Client: My target is a universal stress protein from Actinomycetes: MAVVVGYVATKEGRAALRRAAEECELRHAKLIVINSQRGGKDFDADEAAKFEEELERIQAKLTELGIENEVRQLVRGNEPAEDLIAVAEEESAAFIVIGLRRRTPVGKLILGSNAQRILLDATCPVLAVKADKEA

My starting nanobody is: EVQLVESGGRLVRTGGSLRLSCAASGRTFSRYSMGWFRQAPGKEREVVAAIGWVGIISWHADFVKGRFTISRDNAKNTVYLQMNSLKPEDTAVYYCAADDKLRPLDEYDYWGQGTQVTVSS

Predicted structure:
Amino acid sequence: MAVVVGYVATKEGRAALRRAAEECELRHAKLIVINSQRGGKDFDADEAAKFEEELERIQAKLTELGIENEVRQLVRGNEPAEDLIAVAEEESAAFIVIGLRRRTPVGKLILGSNAQRILLDATCPVLAVKADKEA
Amino acid sequence: EVQLVESGGRLVRTGGSLRLSCAASGRTFSRYSMGWFRQAPGKEREVVAAIGWVGIISWHADFVKGRFTISRDNAKNTVYLQMNSLKPEDTAVYYCAADDKLRPLDEYDYWGQGTQVTVSS
């Protein structure tokens, strides 16, 4: 059994990753962590290197706890939604986990185009996670 | 943020047993994976055991495997370390730690003050 999570280094991305790890603990599932980068526009090699170090630390944590895992950093020119959906189908994932941003106080719900696409096009369940409030 | 308070450390004889407790104050204890670490005088701090958010998956260092067991009770906001077959080499200050950011075991965010365990010959 596999769970796929879309991860970016934001508070909502970290919340999604933590929830996906919890679900894998409960289910004895493999966690597949996907970071999808287009590689175009303003690719910054220094930021990419720092992010790769963060992914390695996350993988080390999961492995130390005994959560079977795989981390994939994809630079294919695809939209992030395309990569997540494709990997979920390839791995027969039980569900996809994504992070959502919510604006306050005016209350406008911002559902990005990738999140909308995942919700509409994924063939498996989607678990959407909001950012945790900081203590 | 979470505050961690260890208890239960004391002097015990070789071969004895001891249970350490770490009480967490906070509303979201279940959001933290937890660990026990130790530091003997003149040595670097080392990881002893770690436990996931639910308490189903745990890890123990080889030097304590079969002797120590980490567990947690999320209803009581407490993590435990059951220590059996104690040896003089287990003498150290034992620390409870919590991770909120999926960091490696030696990079945990929050730490307790420590509790002294002394194992006599």

Where does it sit?

Consultant: On a mostly helical surface. Numbering each chain sequentially, the binder's CDR2 backbone hydrogen-bonds to target Glu25, while CDR3 reaches target Leu17, Arg18, Arg57, Lys61 and Glu64. All structures and outcomes here are predicted, not measured.

Client: Binder Ile57 rests against target Glu25 and bonds to it through the backbone. Give me a call on I57T: keep, cut, or indifferent?

Consultant: Keep; predicted binding improves. Thr57 retains those contacts and adds hydrogen bonds to target Glu25 and the target Leu65 backbone, so its hydroxyl probably explains the gain. Neighboring CDR2 residues also gain packing. This variant becomes the template, the design we build on.

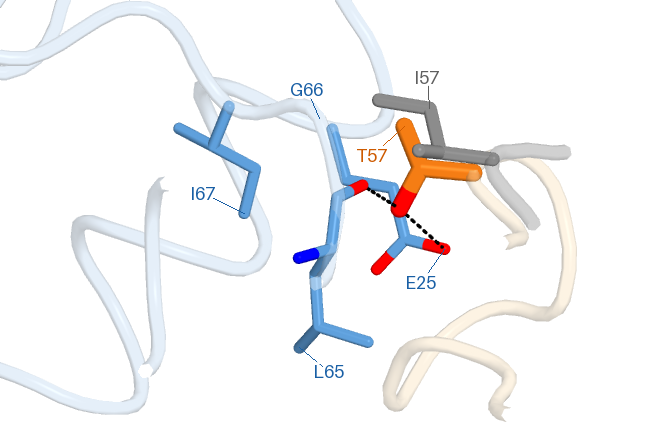
I57T beside target Glu25 and Leu65, with the old side chain gray, the new orange and target residues blue. These views use one predicted model apiece and draw its polar contacts as dashes; the description keeps to bonds found in a majority of the models.

Client: Binder Arg31 pairs with target Asp132 near target Arg18, Thr57 bonds as you describe, and Ser58 grazes target Leu65. Is R31H with T57Y and S58F an upgrade?

Consultant: No, a large predicted downgrade, with no reliable binding mode. Adjacent aromatics may crowd CDR2, but no substitution is isolated.

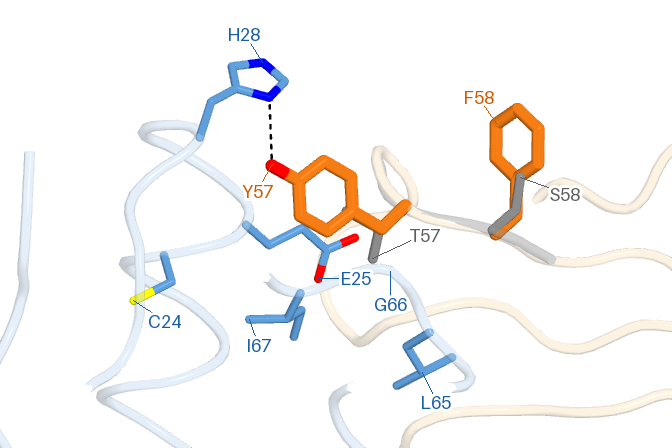
T57Y and S58F near target Glu25, His28 and Leu65.

Client: Binder Trp53 lies against target Arg18, Ala21, Glu22, Lys61 and Leu65. Would W53I strengthen the grip?

Consultant: No, the modelled grip weakens sharply, leaving no trustworthy contacts. Isoleucine is hydrophobic too, but probably cannot span the surface an indole ring covers.

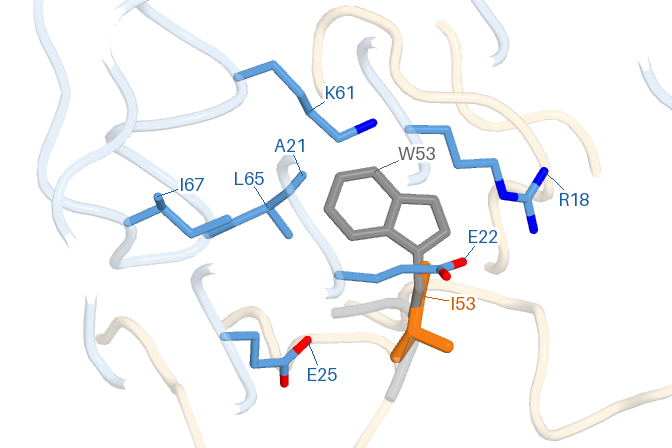
W53I among target Ala21, Glu22 and Leu65.

Client: Binder Gly52 skims target Glu25 and Leu65, Leu102 meets target Leu17, and Glu107 forms a salt bridge with target Arg57. Keep or cut G52S with L102Q and E107Q?

Consultant: Cut; predicted binding is far worse and the placement uncertain. Crowding at 52, polarity at 102 or lost charge at 107 could each contribute.

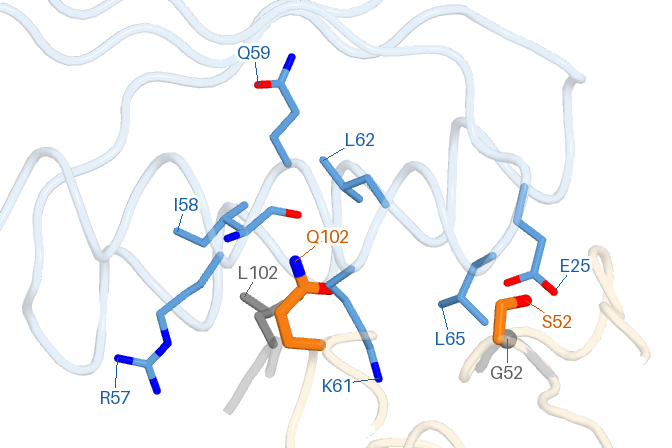
L102Q and G52S on the template's pose, with target Glu25, Lys61 and Leu65.

Client: Binder Ser33 hydrogen-bonds to target Lys61, and Pro104 touches target Arg57. Is S33Q with P104Y an upgrade?

Consultant: No, a steep computed downgrade, without a credible complex. Both side chains grow and might fit poorly, though the cause is unresolved.

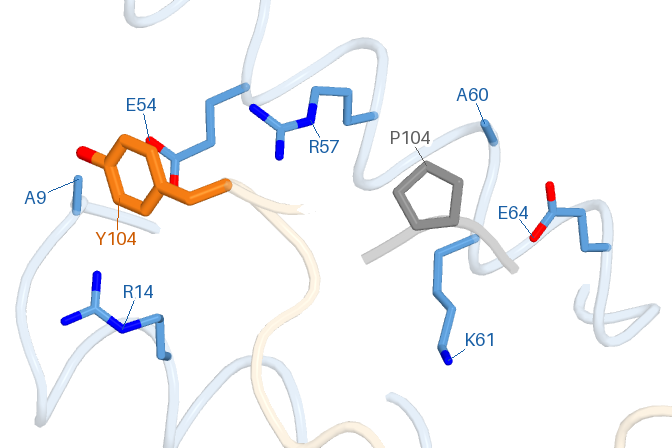
P104Y on the template's pose, with target Arg57 and Lys61.

Client: Binder Asp99 pairs with target Lys61, while Gly52 and Thr57 face target Glu25 and Leu65. Would G52Q, T57N and D99R together strengthen the grip?

Consultant: No, it is predicted to weaken greatly, with no settled pose. Arg99 may repel the target lysine, and Gln52 may crowd CDR2.

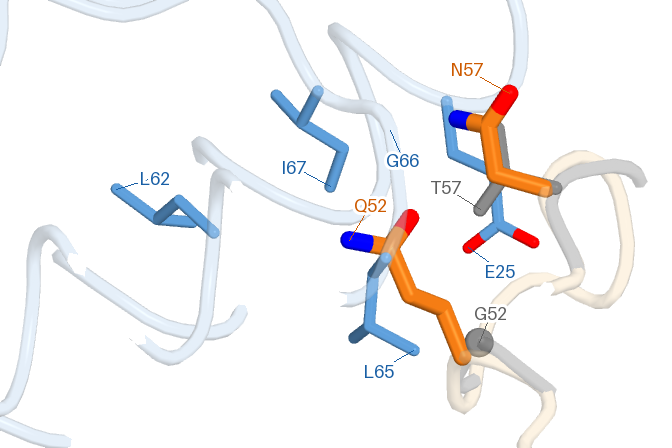
T57N and G52Q on the template's pose, with target Glu25 and Leu65.

Client: Binder Arg27 brushes target Glu134, Ile51 brushes target Leu65, and Leu105 has packing and a backbone bond with target Glu64. Your call on R27N with I51R and L105N?

Consultant: Cut; expected binding falls steeply and the docking is unreliable. Position 51 usually points into the nanobody core, so arginine might disturb the fold, but the contacts don't settle it.

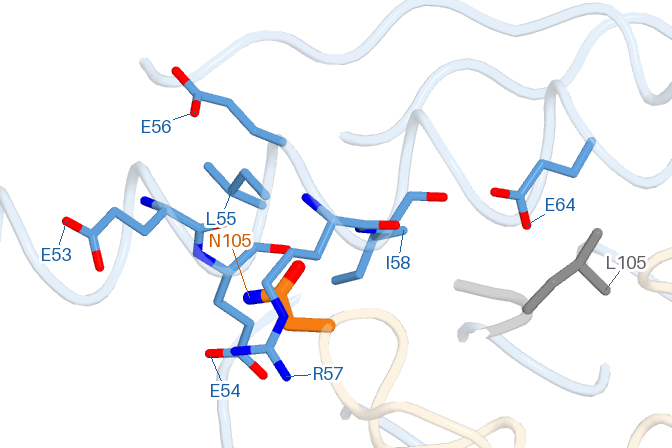
L105N on the template's pose, with target Arg57 and Glu64.

Client: Binder Gly55 bonds through its backbone to target Glu25, Trp59 just reaches target Glu64, and Glu107 pairs with target Arg57. Is G55Y with W59Y and E107R an upgrade?

Consultant: No, a major predicted downgrade, with no dependable interface. Losing glycine may strain the turn, and Arg107 would face a like charge.

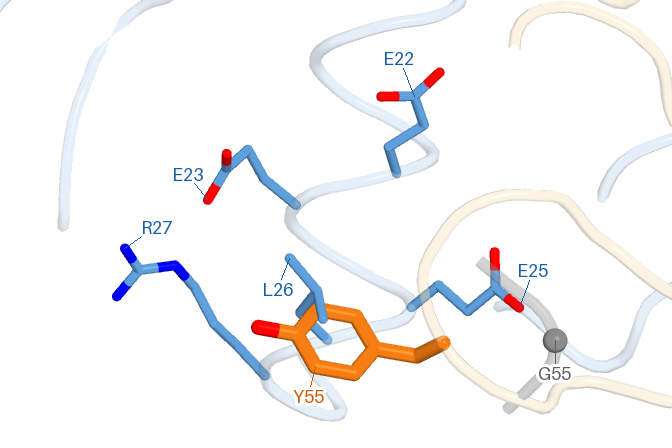
G55Y on the template's pose, with target Glu25 and Leu26.

Client: Binder Ser33 bonds to target Lys61, Trp53 spans target Ala21 and Leu65, and Val54 touches target Glu22, Glu25 and Leu26. Would S33V, W53I and V54R together tighten the grip?

Consultant: No, the computed grip is far weaker and the arrangement unclear. W53I does similar damage alone, so the other substitutions cannot be judged.

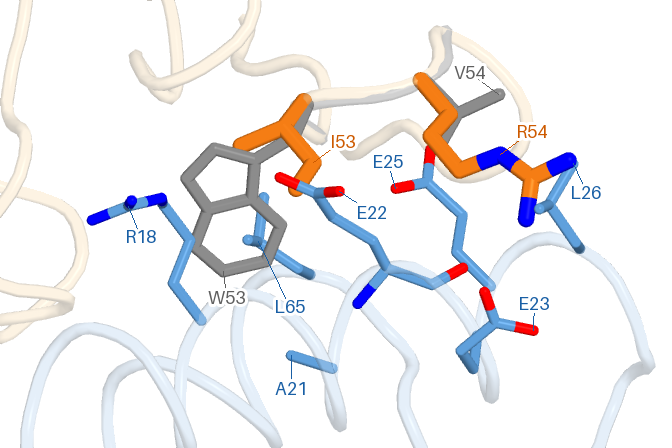
W53I and V54R on the template's pose, with target Ala21, Glu22 and Leu26.

Client: Binder Arg27 grazes target Glu134, Thr57 bonds to target Glu25 and Leu65, and Pro104 meets target Arg57. Keep or cut R27Y with T57R and P104E?

Consultant: Cut; modelled binding drops heavily, and no convincing pose emerges. A long arginine may not reproduce threonine's close hydrogen bonds, though the blame could be shared.

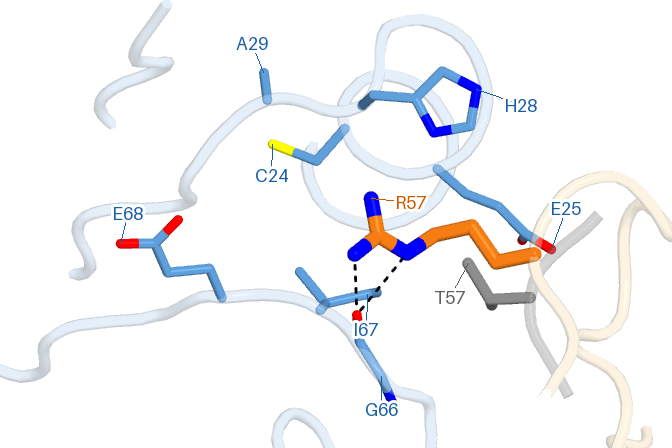
T57R near target Glu25, His28 and Gly66.

Client: Binder Gly55 offers only its backbone to target Glu25. Is G55D alone an upgrade?

Consultant: No, a severe predicted downgrade, with no secure placement. Aspartate brings negative charge toward that glutamate, and the turn may also need glycine's flexibility.

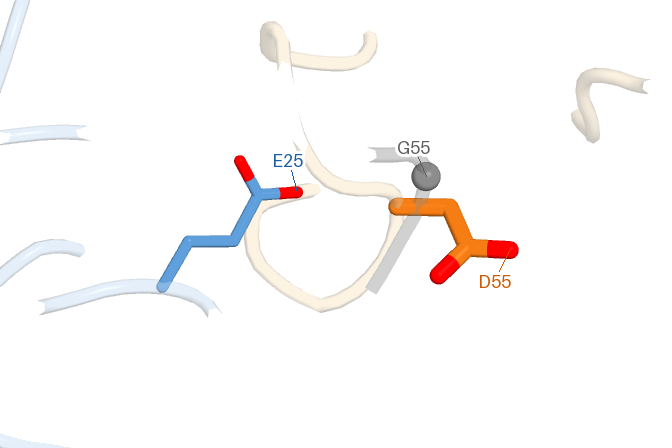
G55D on the template's pose, with target Glu25.

Client: Binder Trp53 touches target Arg18 and Lys61 as well as target Ala21, Glu22 and Leu65. Would W53E strengthen the grip?

Consultant: No, expected binding weakens drastically, and new contacts cannot be assigned. With isoleucine also faring badly, the likely common cause is losing the broad ring. Nearby target glutamates may add repulsion.

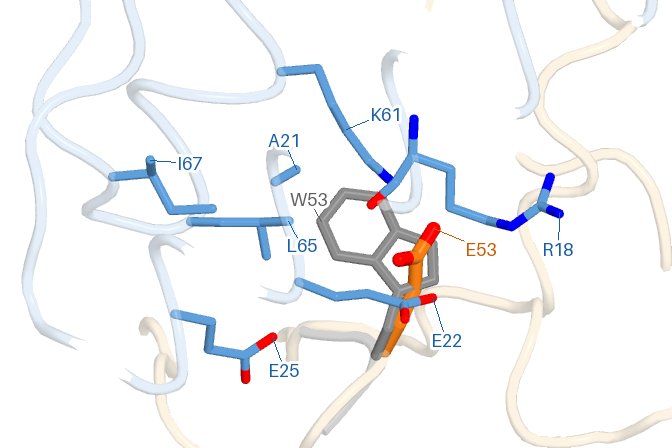
W53E on the template's pose, with target Arg18, Glu22 and Glu25.

Client: Binder Gly52 makes only glancing contact with target Glu25 and Leu65. Keep, cut, or indifferent on G52T?

Consultant: Cut; predicted binding is much worse, with no well-defined complex. Serine and glutamine here also appear in poor variants, suggesting that light contact does not mean spare room.

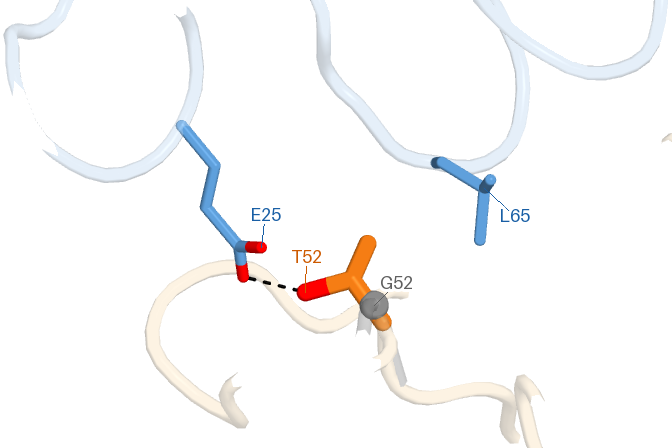
G52T beside target Glu25 and Leu65.

Client: Binder Pro104 leans on target Arg57. Is P104K an upgrade?

Consultant: No, a large modelled downgrade, leaving the pose in doubt. Lysine may be repelled by target Arg57 and Lys61.

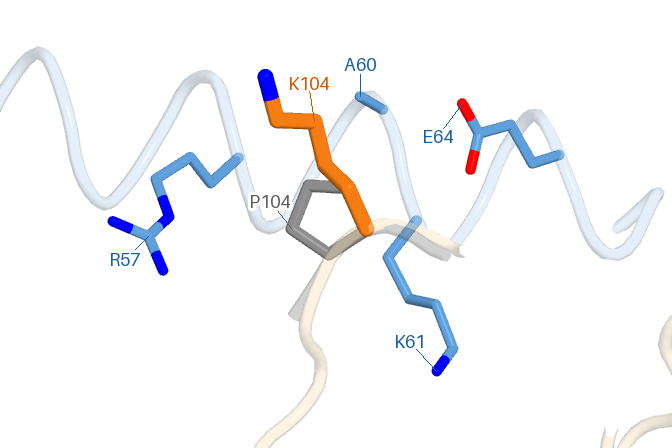
P104K near target Arg57 and Lys61.

Client: Binder Asp99 and Glu107 pair with target Lys61 and Arg57 respectively, and binder Leu105 contacts target Glu64. Would D99Q with L105N and E107W improve the grip?

Consultant: No, the predicted grip loosens greatly, without a believable interface. Removing the salt bridges with nothing to compensate is plausibly costly, but L105N may matter too.

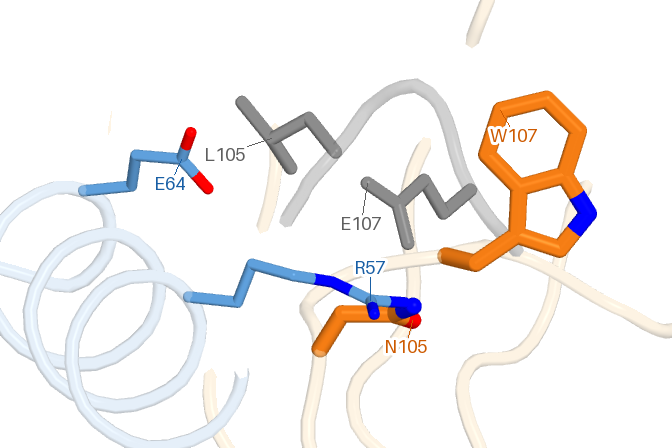
L105N and E107W on the template's pose, with target Arg57 and Glu64.

Client: Binder Ser33 bonds to target Lys61, and Pro104 rests on target Arg57. Keep or cut S33Y with P104V?

Consultant: Keep; computed binding improves, making this the template. Tyr33 trades the hydrogen bond for packing against target Lys61 and Leu65, while Val104 still meets target Arg57. Binder Ile56, Thr57 and Trp59 gain packing on target His28, Gly66 and Glu64 respectively, though binder Trp53 loses target Arg18, Lys61 and Leu65. The tyrosine ring may help by covering nonpolar surface, but neither substitution is isolated.

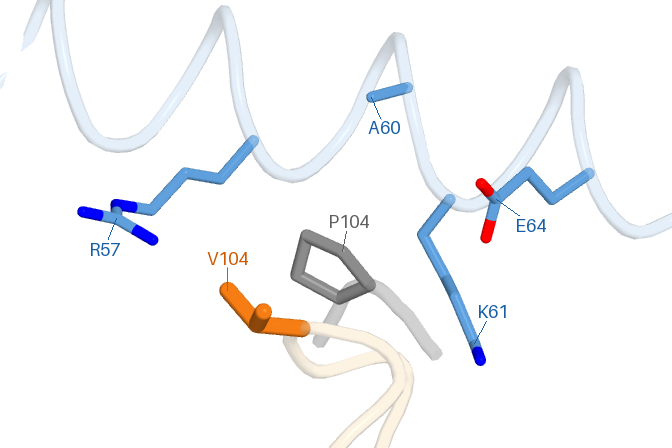
P104V near target Arg57 and Lys61.

Client: Binder Tyr33 now covers target Lys61 and Leu65, Thr57 contacts target Glu25, Leu65 and Gly66, and Trp59 meets target Glu64. Is Y33I with T57D and W59Y an upgrade?

Consultant: No, a sharp predicted downgrade, with no reliable docking. Smaller side chains may lose packing, and Asp57 would put an acid beside target Glu25.

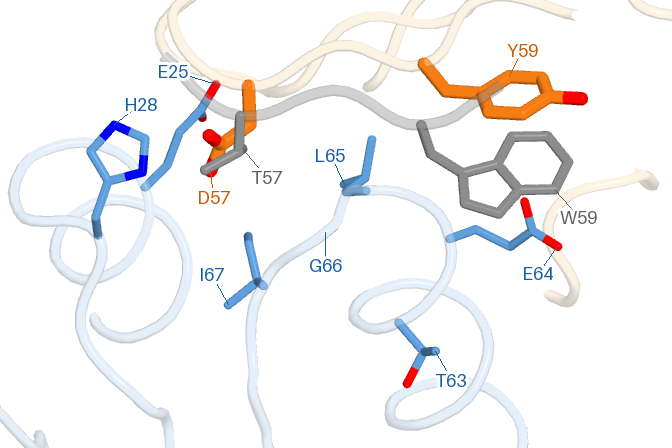
T57D and W59Y near target Glu25, Glu64 and Leu65.

Client: Binder Leu102 touches target Leu17, Arg18 and Lys61, Val104 touches target Arg57, and Leu105 now touches target Lys61. Would L102F with V104P and L105S strengthen the grip?

Consultant: Yes, predicted binding strengthens, and these substitutions carry forward. Phe102 keeps leucine's contacts and adds target Ala21, Leu62 and Leu65. The restored Pro104 lies against target Glu54 and Ile58. Binder Ser105 and Arg103 make backbone hydrogen bonds to target Lys61, and Trp53 regains target Leu65. The phenyl ring plausibly fills a hydrophobic patch between helices as CDR3 resettles, but credit belongs to the set.

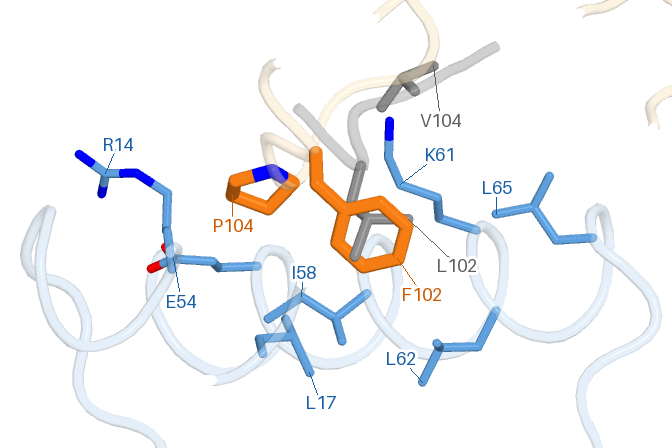
L102F and V104P with target Leu17, Glu54, Ile58 and Leu62.

Client: Which design is best overall?

Consultant: That variant, which differs from the start by S33Y, I57T, L102F and L105S: EVQLVESGGRLVRTGGSLRLSCAASGRTFSRYYMGWFRQAPGKEREVVAAIGWVGITSWHADFVKGRFTISRDNAKNTVYLQMNSLKPEDTAVYYCAADDKFRPSDEYDYWGQGTQVTVSS

Its predicted binding is far better than the start's, with moderate confidence in the modelled interface.

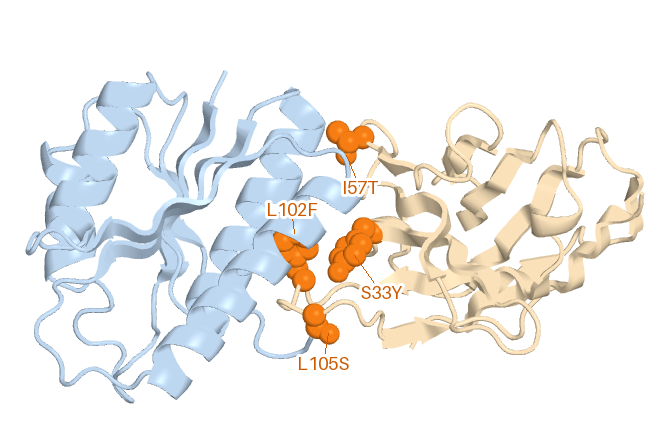
The final complex, target pale blue and binder pale orange, with side chains that differ from the start as orange spheres.

Client: So what does this target want from a binder?

Consultant: The predictions favor a CDR2 backbone, from 53 through 57, that hydrogen-bonds to target Glu25. That goes with glycines at 52 and 55, nonpolar Val54 and Ile56 against target Leu26, and a small hydroxyl-bearing residue at 57 reaching the target Leu65 backbone.

They also favor aromatics around target Leu65. Binder Trp53 has the clearest support, while Tyr33 and Phe102 are supported only in combinations. Target Lys61 takes hydrogen bonds from binder Tyr33 and the CDR3 backbone, and the starting salt bridges are absent from the best model.

They argue against shrinking Trp53, adding side chains at 52 or 55, placing acids near target Glu25, or putting lysine at binder position 104.